Editing a nanobody against an Imm33 domain protein

The target is an immunity protein Imm33 domain-containing protein from Paracidovorax, and the sequence used may be just one domain of it.

Target sequence: MHPDRKVICEKYGSKYHEFLEELNVGVNIESLEMTPVYGVRINPASGTSGWYIWGGSYSEDEDFFKPIHGFHLVRKYPGLSKYLALAPGFKFIVDGDGYEDVWFDSSSLKRAGQSGAG

Starting binder, a nanobody (VHH) of 125 residues: QVQLVESGGGLVQAGGSLRLACIASGRTKYIEAMAWFRQAPGKEREFVAAIDWSDGSTYYGESVKGRFTISRDNAKNTVYLQMNRLKPEDTAVYFCAAIYLYFSEDGGPFGIDFWGQGTQVTVSS

Predicted complex (target, then binder):
């Protein structure tokens, strides 16, 4: 039971999209000690949750994100767990000083590199 | 969550100038960049200019390079677009956009979450 996931979804007007902790998250794990921490949930592919999560500066290097199972992320960074049931299309920015910004962006529902009618 | 308000649009003769402004308010702490796009009737929205909020680097669409200048006032969370030597082809609704994070799985264009209402620019011949 994850009541804090329901609270975040209600707070920001998201449908509750169950986060199955056995699914993959794209993470740059080394970066998660940096500020702020960013998350983007795209439409999930087979075996993935759709989440991409990093801290600090984003990089387009092909190996910037590594797949890990959700339960490893939640174990190591439990403060991120409450965001993980946000529906595809949601993004967040959080820092260690209480900053929390959560919003929906329909462009997140398409694969990276596709910004228009293509 | 963030609100973007444009101003400065209007009617101008070809060869003239206009200066657009966009004020960001609300949750602005982690803006990464601000940008201008435009959309003419019957056409797709076109990138015009962007400015990176941290280092001030500027980027321009090919059709406006050398004529338009983007600038910022970080203290006021405001971005400006100075449009010089305007042509009838510049006629469009101009939209301010805020970019909070760069993200792309395969190096494509940035996703833009927040748009202003748009301001009309009309360039008469």
């Amino acid at each position: 039971m994850h009541p804090d996931r329901k609270v975040i979804c209600e707070k920001y007007g998201s449908k509750y999209h169950e986060f199955l902790e056995e699914l993959n998250v794209g993470v740059n794990i080394e970066s998660l000690e940096m500020t702020p921490v960013y998350g983007v949930r795209i439409n999930p592919a087979s075996g993935t949750s759709g989440w991409y999560i990093w801290g600090g500066s984003y990089s387009e290097d092909e190996d910037f994100f590594k797949p890990i199972h959700g339960f490893h992320l939640v174990r190591k960074y439990p403060g991120l767990s409450k965001y993980l049931a946000l529906a595809p299309g949601f993004k967040f920015i959080v820092d260690g000083d209480g900053y929390e910004d959560v919003w929906f962006d329909s462009s997140s529902l398409k694969r990276a590199g596709q910004s228009g009618a293509g | 969550q963030v609100q973007l308000v444009e101003s400065g649009g209007g009617l101008v003769q070809a060869g003239g100038s206009l200066r657009l402004a966009c004020i960001a308010s609300g949750r602005t702490k982690y803006i990464e960049a601000m940008a201008w796009f435009r959309q003419a009737p019957g056409k797709e929205r076109e990138f015009v200019a962007a400015i990176d909020w941290s280092d001030g680097s500027t980027y321009y669409g090919e059709s406006v390079k050398g004529r338009f200048t983007i600038s910022r006032d970080n203290a006021k969370n405001t971005v400006y677009l100075q449009m010089n030597r305007l042509k009838p082809e510049d006629t469009a609704v101009y939209f301010c956009a805020a970019i909070y994070l760069y993200f792309s799985e395969d190096g494509g264009p940035f996703g833009i979450d927040f748009w202003g209402q748009g301001t009309q620019v009309t360039v008469s011949s």

The site lies largely on the target's strands and nearby loops. It mixes aromatic residues such as Tyr38, Trp54, Tyr58, Tyr99 and Trp103 with charged ones such as Glu60, Lys91, Asp95 and Asp101. Numbering runs sequentially along each chain and follows no antibody scheme.

All structures and outcomes here are computed, so each verdict comes from a prediction and none from an experiment. Each design edits the working design, the best one so far, and is compared with it. At first this is the starting binder, which the prediction cannot place reliably on the target.

1. Serine 104 to isoleucine and proline 109 to leucine are made together in the binder's CDR3, where neither old residue has a known contact. Do they leave predicted binding intact? Result: No, they impair it, and both are dropped. The binder still has no reliable position, so contacts cannot explain the loss, and neither edit can be blamed alone.

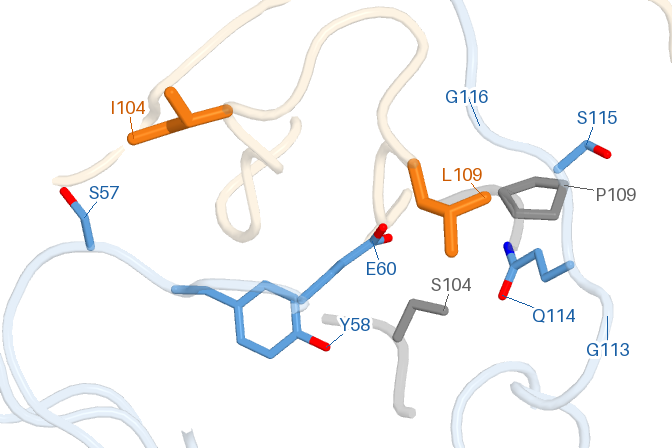
Serine 104 to isoleucine and proline 109 to leucine near target Ser57, Tyr58 and Glu60, with old side chains gray, new ones orange and target residues blue. The close-ups each come from a single predicted structure, whose polar contacts are dashed; some don't hold up in repeat predictions, and the text doesn't count them.

2. Binder Phe103, also in CDR3, has no established partner. Up, down or flat: how does phenylalanine 103 to serine affect predicted binding? Result: Down, so phenylalanine stays. The edit removes a large hydrophobic ring, but with the placement still uncertain, the role of that ring is unknown.

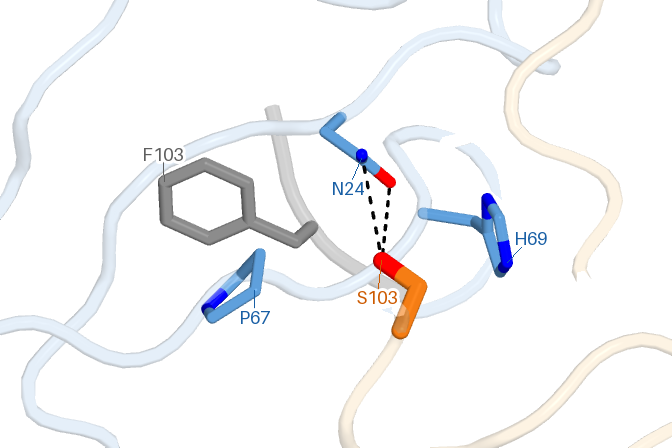
Phenylalanine 103 to serine, with the old binder laid onto the new pose, near target Asn24, Pro67 and His69.

3. The contacts of binder Lys29, in CDR1, are likewise undefined. What is the effect of lysine 29 to arginine on predicted affinity? Result: No discernible effect, and lysine is retained. No dependable pose emerges. Both side chains are long and positive, which may be why the exchange matters little.

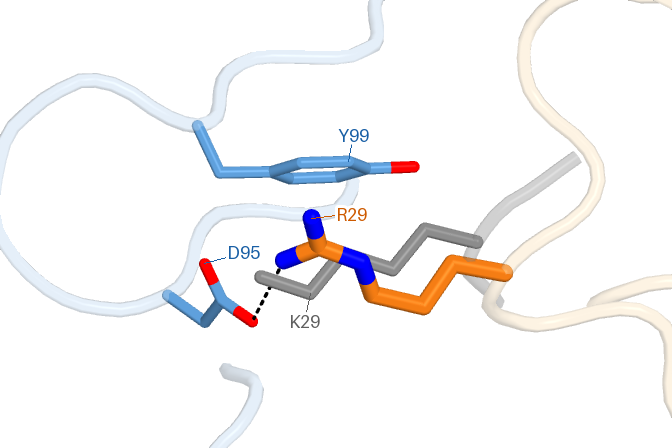
Lysine 29 to arginine near target Asp95 and Tyr99.

4. Next to it in CDR1 is binder Tyr30, with no assignable contacts. Would tyrosine 30 to glutamate make the binder better? Result: Probably not; it looks worse in the prediction and is discarded. The pose remains unresolved, though trading an aromatic ring for a negative charge could plausibly hurt at a site with several acidic residues.

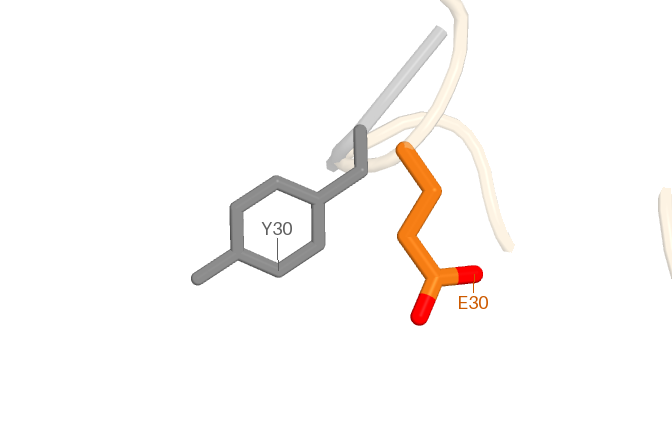
Tyrosine 30 to glutamate, with the old binder laid onto the new pose and no target residue close enough to draw.

5. Binder Pro109 and Ile112, both in CDR3, have no known partners. What do proline 109 to arginine and isoleucine 112 to phenylalanine together do to predicted affinity? Result: They lower it, and neither is kept. There is again no trustworthy pose. Both designs that replace Pro109 fare worse, hinting that its rigid ring helps shape the loop, but each carries a second edit.

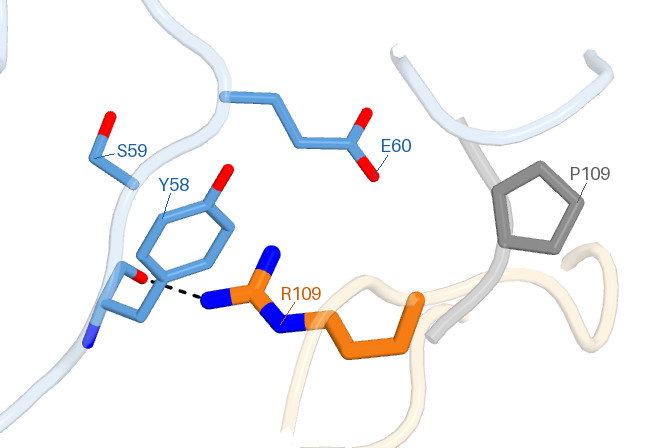
Proline 109 to arginine, with the old binder laid onto the new pose, near target Tyr58, Ser59 and Glu60.

6. Aspartate 106 to arginine reverses a charge in the binder's CDR3, at a position whose contacts are unknown. How would you describe its impact on predicted binding? Result: Negative, most likely, so aspartate stays. The binder is still not placed with confidence, leaving the cause open.

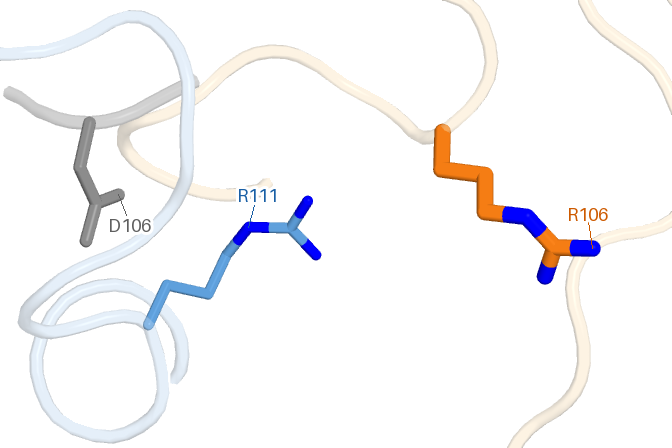
Aspartate 106 to arginine, with the old binder laid onto the new pose, near target Arg111.

7. The adjacent CDR3 residue, binder Glu105, also has no established contact. Does glutamate 105 to arginine leave predicted binding intact? Result: Yes, essentially untouched, and the working design keeps glutamate. The arginine forms no lasting contact with the target, which may explain why either charge is tolerated.

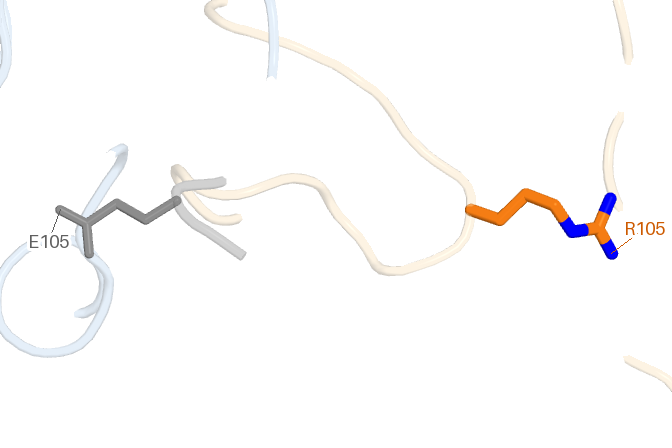
Glutamate 105 to arginine, with the old binder laid onto the new pose and no target residue close enough to draw.

8. Binder Glu32, in CDR1, has no defined partner. Up, down or flat: how does glutamate 32 to glutamine affect predicted binding? Result: Up, and this becomes the working design. The binder now takes a defined position, with Gln32 hydrogen bonding to target Tyr38. Glutamine keeps the size of glutamate but sheds its charge and can donate hydrogen bonds, which probably suits this aromatic, partly acidic surface.

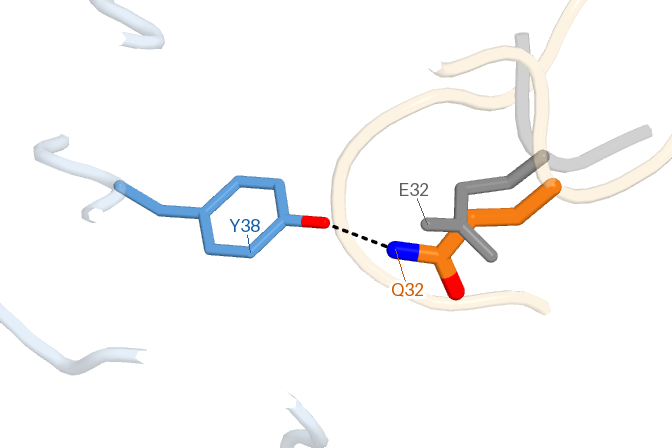
Glutamate 32 to glutamine near target Tyr38.

9. In CDR3, binder Phe114 rests against target Trp103. What is the effect of phenylalanine 114 to methionine on predicted affinity? Result: Affinity is predicted to decrease, so phenylalanine stays. Met114 makes no persistent contact, and the binder shifts. Its Phe103 moves onto target Val40, Tyr52 and Trp54, while its Tyr102, Pro109 and Phe110 lose their packing on target Glu60, Tyr58 and Val40, respectively. A flat ring probably fits the tryptophan better than a flexible chain does.

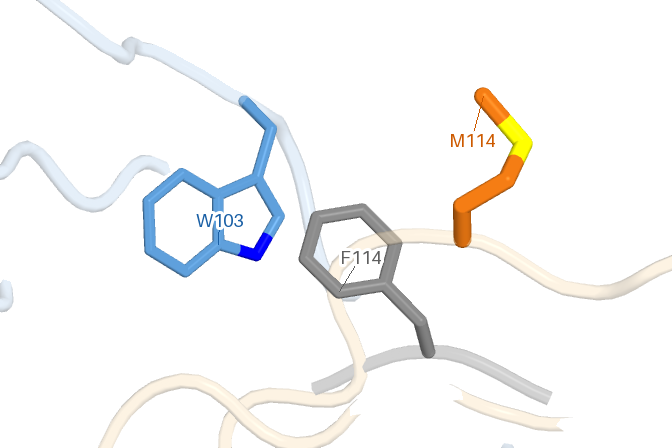
Phenylalanine 114 to methionine near target Trp103.

10. In the working design, binder Tyr30 lies against target Pro36, Ile93, Asp95 and Tyr99 and hydrogen bonds to Asp95. Would tyrosine 30 to phenylalanine make the binder better? Result: Probably not; it looks far worse in the prediction and is dropped. The binder no longer has a reliable position. Only a hydroxyl is removed, so its bond to target Asp95 seems to be an anchor. This also fits design 4, since glutamate would bring a like charge to that aspartate.

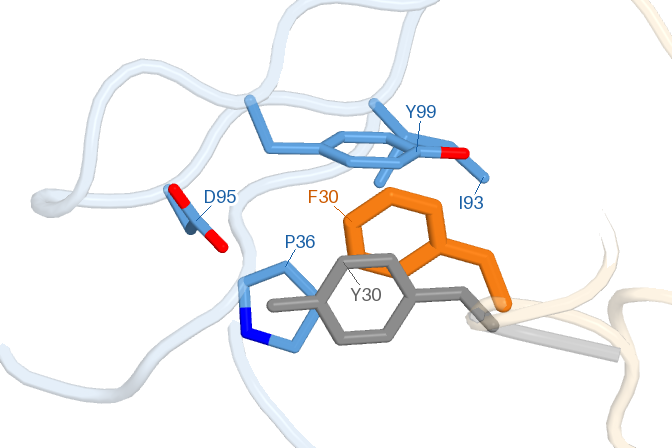
Tyrosine 30 to phenylalanine, with the variant laid onto the earlier design's pose, near target Pro36, Ile93, Asp95 and Tyr99.

11. Binder Gly108, in CDR3, only grazes target Glu60. What does glycine 108 to arginine do to predicted affinity? Result: It lowers it, and glycine is retained. Although arginine might have paired with the glutamate, the pose becomes uncertain. The loop may need glycine's small size or backbone freedom here.

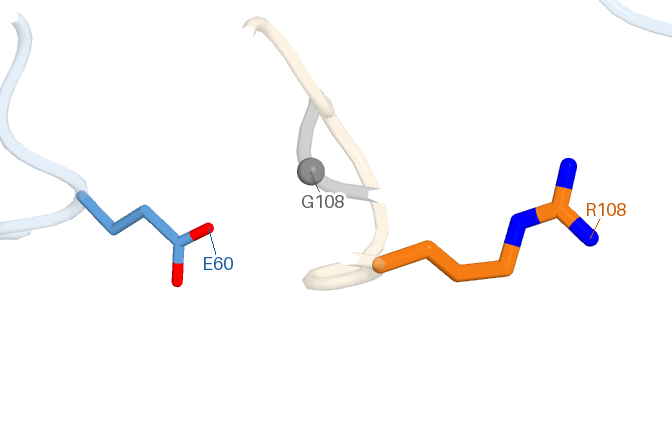
Glycine 108 to arginine near target Glu60.

12. Binder Arg27, in CDR1, hydrogen bonds to the backbone of target Glu100 and lies against target Asp101. Binder Gly111, in CDR3, just brushes target Arg111. How would you describe the joint impact of arginine 27 to lysine and glycine 111 to glutamine on predicted binding? Result: Negligible, most likely, and neither is carried forward. Lys27 preserves the arginine's contacts and adds packing on target Tyr99, while Gln111 hydrogen bonds to target Lys91. The binder also shifts, with the same CDR3 packing gained and lost as in design 9. These changes may simply cancel.

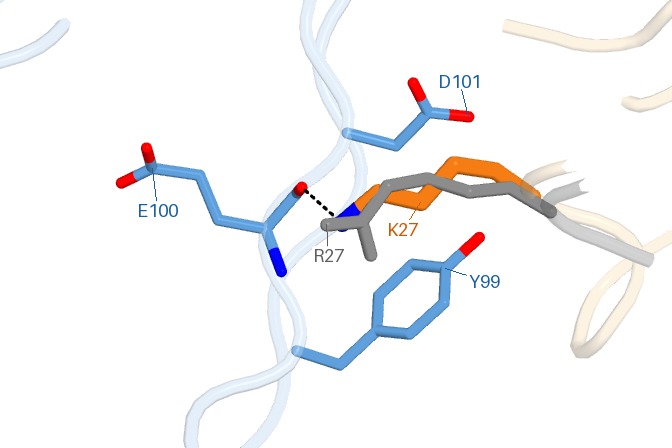
Arginine 27 to lysine near target Tyr99, Glu100 and Asp101.

13. Binder Tyr102, in CDR3, sits against target Tyr58 and Glu60. Does tyrosine 102 to tryptophan leave predicted binding intact? Result: No, it impairs it severely, so tyrosine stays. The prediction can no longer place the binder. The larger ring system may not fit, and it lacks the hydroxyl that tyrosine can offer the glutamate.

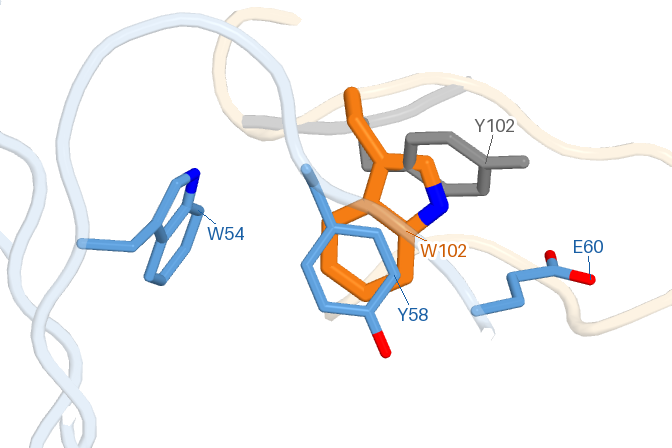
Tyrosine 102 to tryptophan near target Trp54, Tyr58 and Glu60.

14. Binder Arg27 still meets target Asp101 and the backbone of target Glu100. Up, down or flat: how does arginine 27 to tyrosine affect predicted binding? Result: Down, and arginine is kept. Tyr27 hydrogen bonds to target Asp95 and leans on target Tyr99, but gives up the arginine's contacts. Since lysine preserves them in design 12, a long, positive side chain probably suits this acidic stretch better.

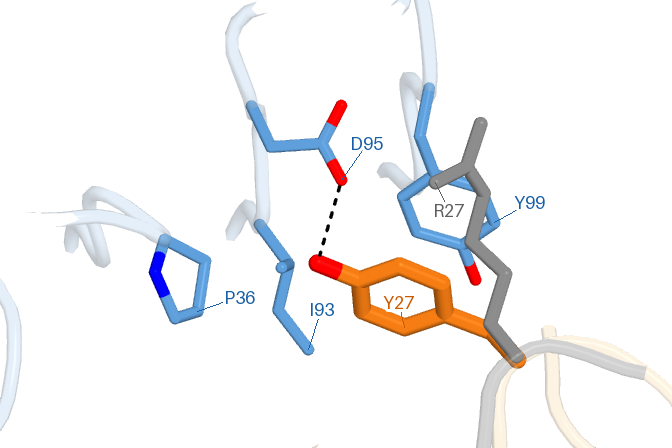
Arginine 27 to tyrosine, with the old binder laid onto the new pose, near target Pro36, Ile93, Asp95 and Tyr99.

15. Binder Ser54, in CDR2, has no stable contact, while binder Tyr100, in CDR3, presses against target Ile93 and Trp103. What is the effect of serine 54 to arginine with tyrosine 100 to histidine on predicted affinity? Result: Affinity is predicted to increase, and both edits enter the working design. Arg54 makes no lasting contact either. His100 keeps the same partners, and the backbone of binder Arg27 gains a hydrogen bond to target Tyr99. The smaller ring may let the loops settle more closely, but the credit cannot be divided between the edits.

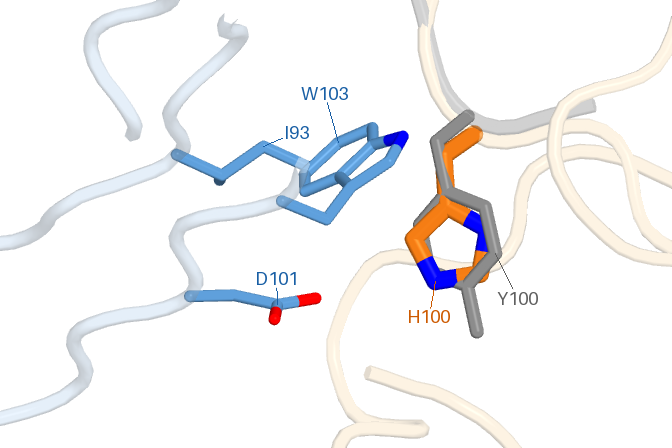
Tyrosine 100 to histidine near target Ile93, Asp101 and Trp103.

16. Binder Ile99, at the start of CDR3, has no persistent contact with the target. Would isoleucine 99 to serine make the binder better? Result: Probably, yes; predicted binding improves, and this becomes the working design. Ser99 has no steady partner either, but other binder residues rearrange. His100 gains packing on target Tyr38, and the Lys29 backbone hydrogen bonds to target Tyr99. Leu101 leaves target Lys91, Ile93 and Trp103 and meets target Tyr58. The benefit appears indirect, perhaps because a smaller side chain lets the loop reseat.

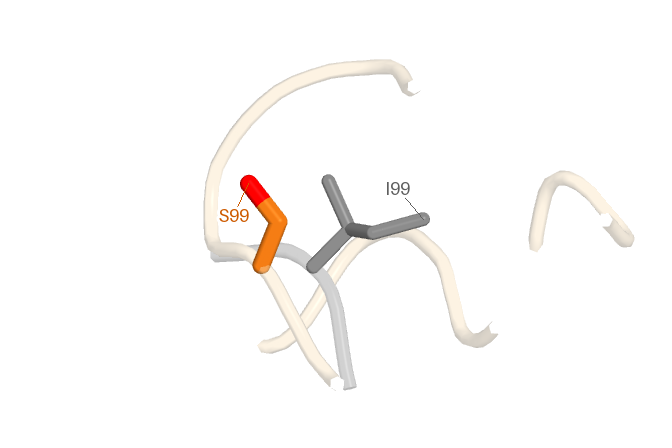
Isoleucine 99 to serine, with no target residue close enough to draw.

17. In CDR3, binder His100 now lies against target Tyr38, Ile93 and Trp103, while binder Gly107 has no regular contact. What do histidine 100 to tyrosine and glycine 107 to leucine together do to predicted affinity? Result: They lower it sharply, and both are dropped. Tyr100 keeps the packing and adds a hydrogen bond to target Asp101, and Leu107 lightly touches target Tyr58 and Glu60. Binder Ser104 gains a hydrogen bond to target Glu60, while binder Tyr102 loses its own. These contacts do not readily explain so large a drop. Added bulk may strain the loop, but neither edit is tested alone.

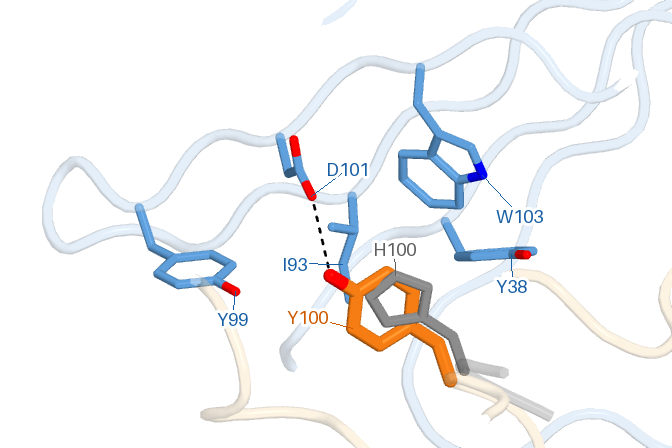
Histidine 100 to tyrosine near target Tyr38, Ile93, Tyr99, Asp101 and Trp103.

The best design overall is design 16, which carries glutamate 32 to glutamine, serine 54 to arginine, isoleucine 99 to serine and tyrosine 100 to histidine. It is predicted to bind far better than the starting binder, and its interface is modelled with confidence.

Final sequence: QVQLVESGGGLVQAGGSLRLACIASGRTKYIQAMAWFRQAPGKEREFVAAIDWRDGSTYYGESVKGRFTISRDNAKNTVYLQMNRLKPEDTAVYFCAASHLYFSEDGGPFGIDFWGQGTQVTVSS

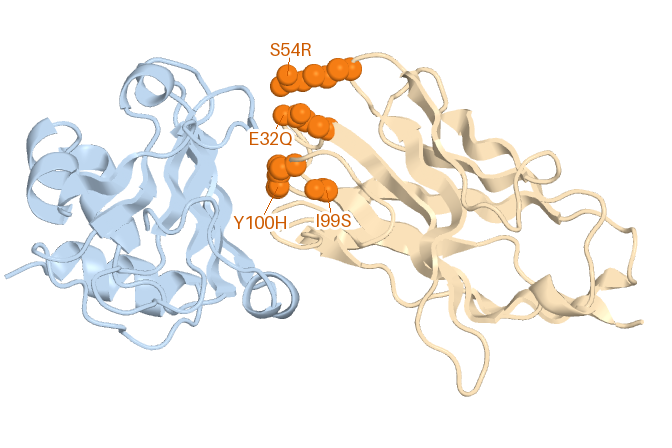
The whole final complex, with the target pale blue, the binder pale orange and the side chains that differ from the start shown as orange spheres.

The predictions favor a binder that meets this target with CDR1 and CDR3. In CDR1, they favor tyrosine at position 30, its ring against target Pro36, Ile93 and Tyr99 and its hydroxyl bonded to target Asp95. Long, positive side chains suit positions 27 and 29, with Arg27 against target Tyr99 and Asp101, and Lys29 forming a salt bridge with target Asp95. At position 32, neutral glutamine is preferred to glutamate.

In CDR3, the predictions favor rings against the target's aromatic surface: His100 on target Tyr38, Ile93 and Trp103, Tyr102 on target Tyr58 with a hydrogen bond to target Glu60, and Phe114 on target Trp103. A small residue at position 99 seems to help seat them. The model also has binder Leu101 and Pro109 on target Tyr58, binder Phe110 among target Val40, Tyr52, Trp54, Tyr58 and Phe65, and binder Asp113 in a salt bridge with target Lys91, though close to the like charge of target Asp105. None of these positions is tested by a single edit.

The predictions weigh most heavily against removing the binder's Tyr30 hydroxyl, enlarging Tyr102 to tryptophan, and combining tyrosine at 100 with leucine at 107. They also disfavor tyrosine at 27, arginine at 108 and methionine at 114 and, with no pose to explain why, serine at 103 and arginine at 106.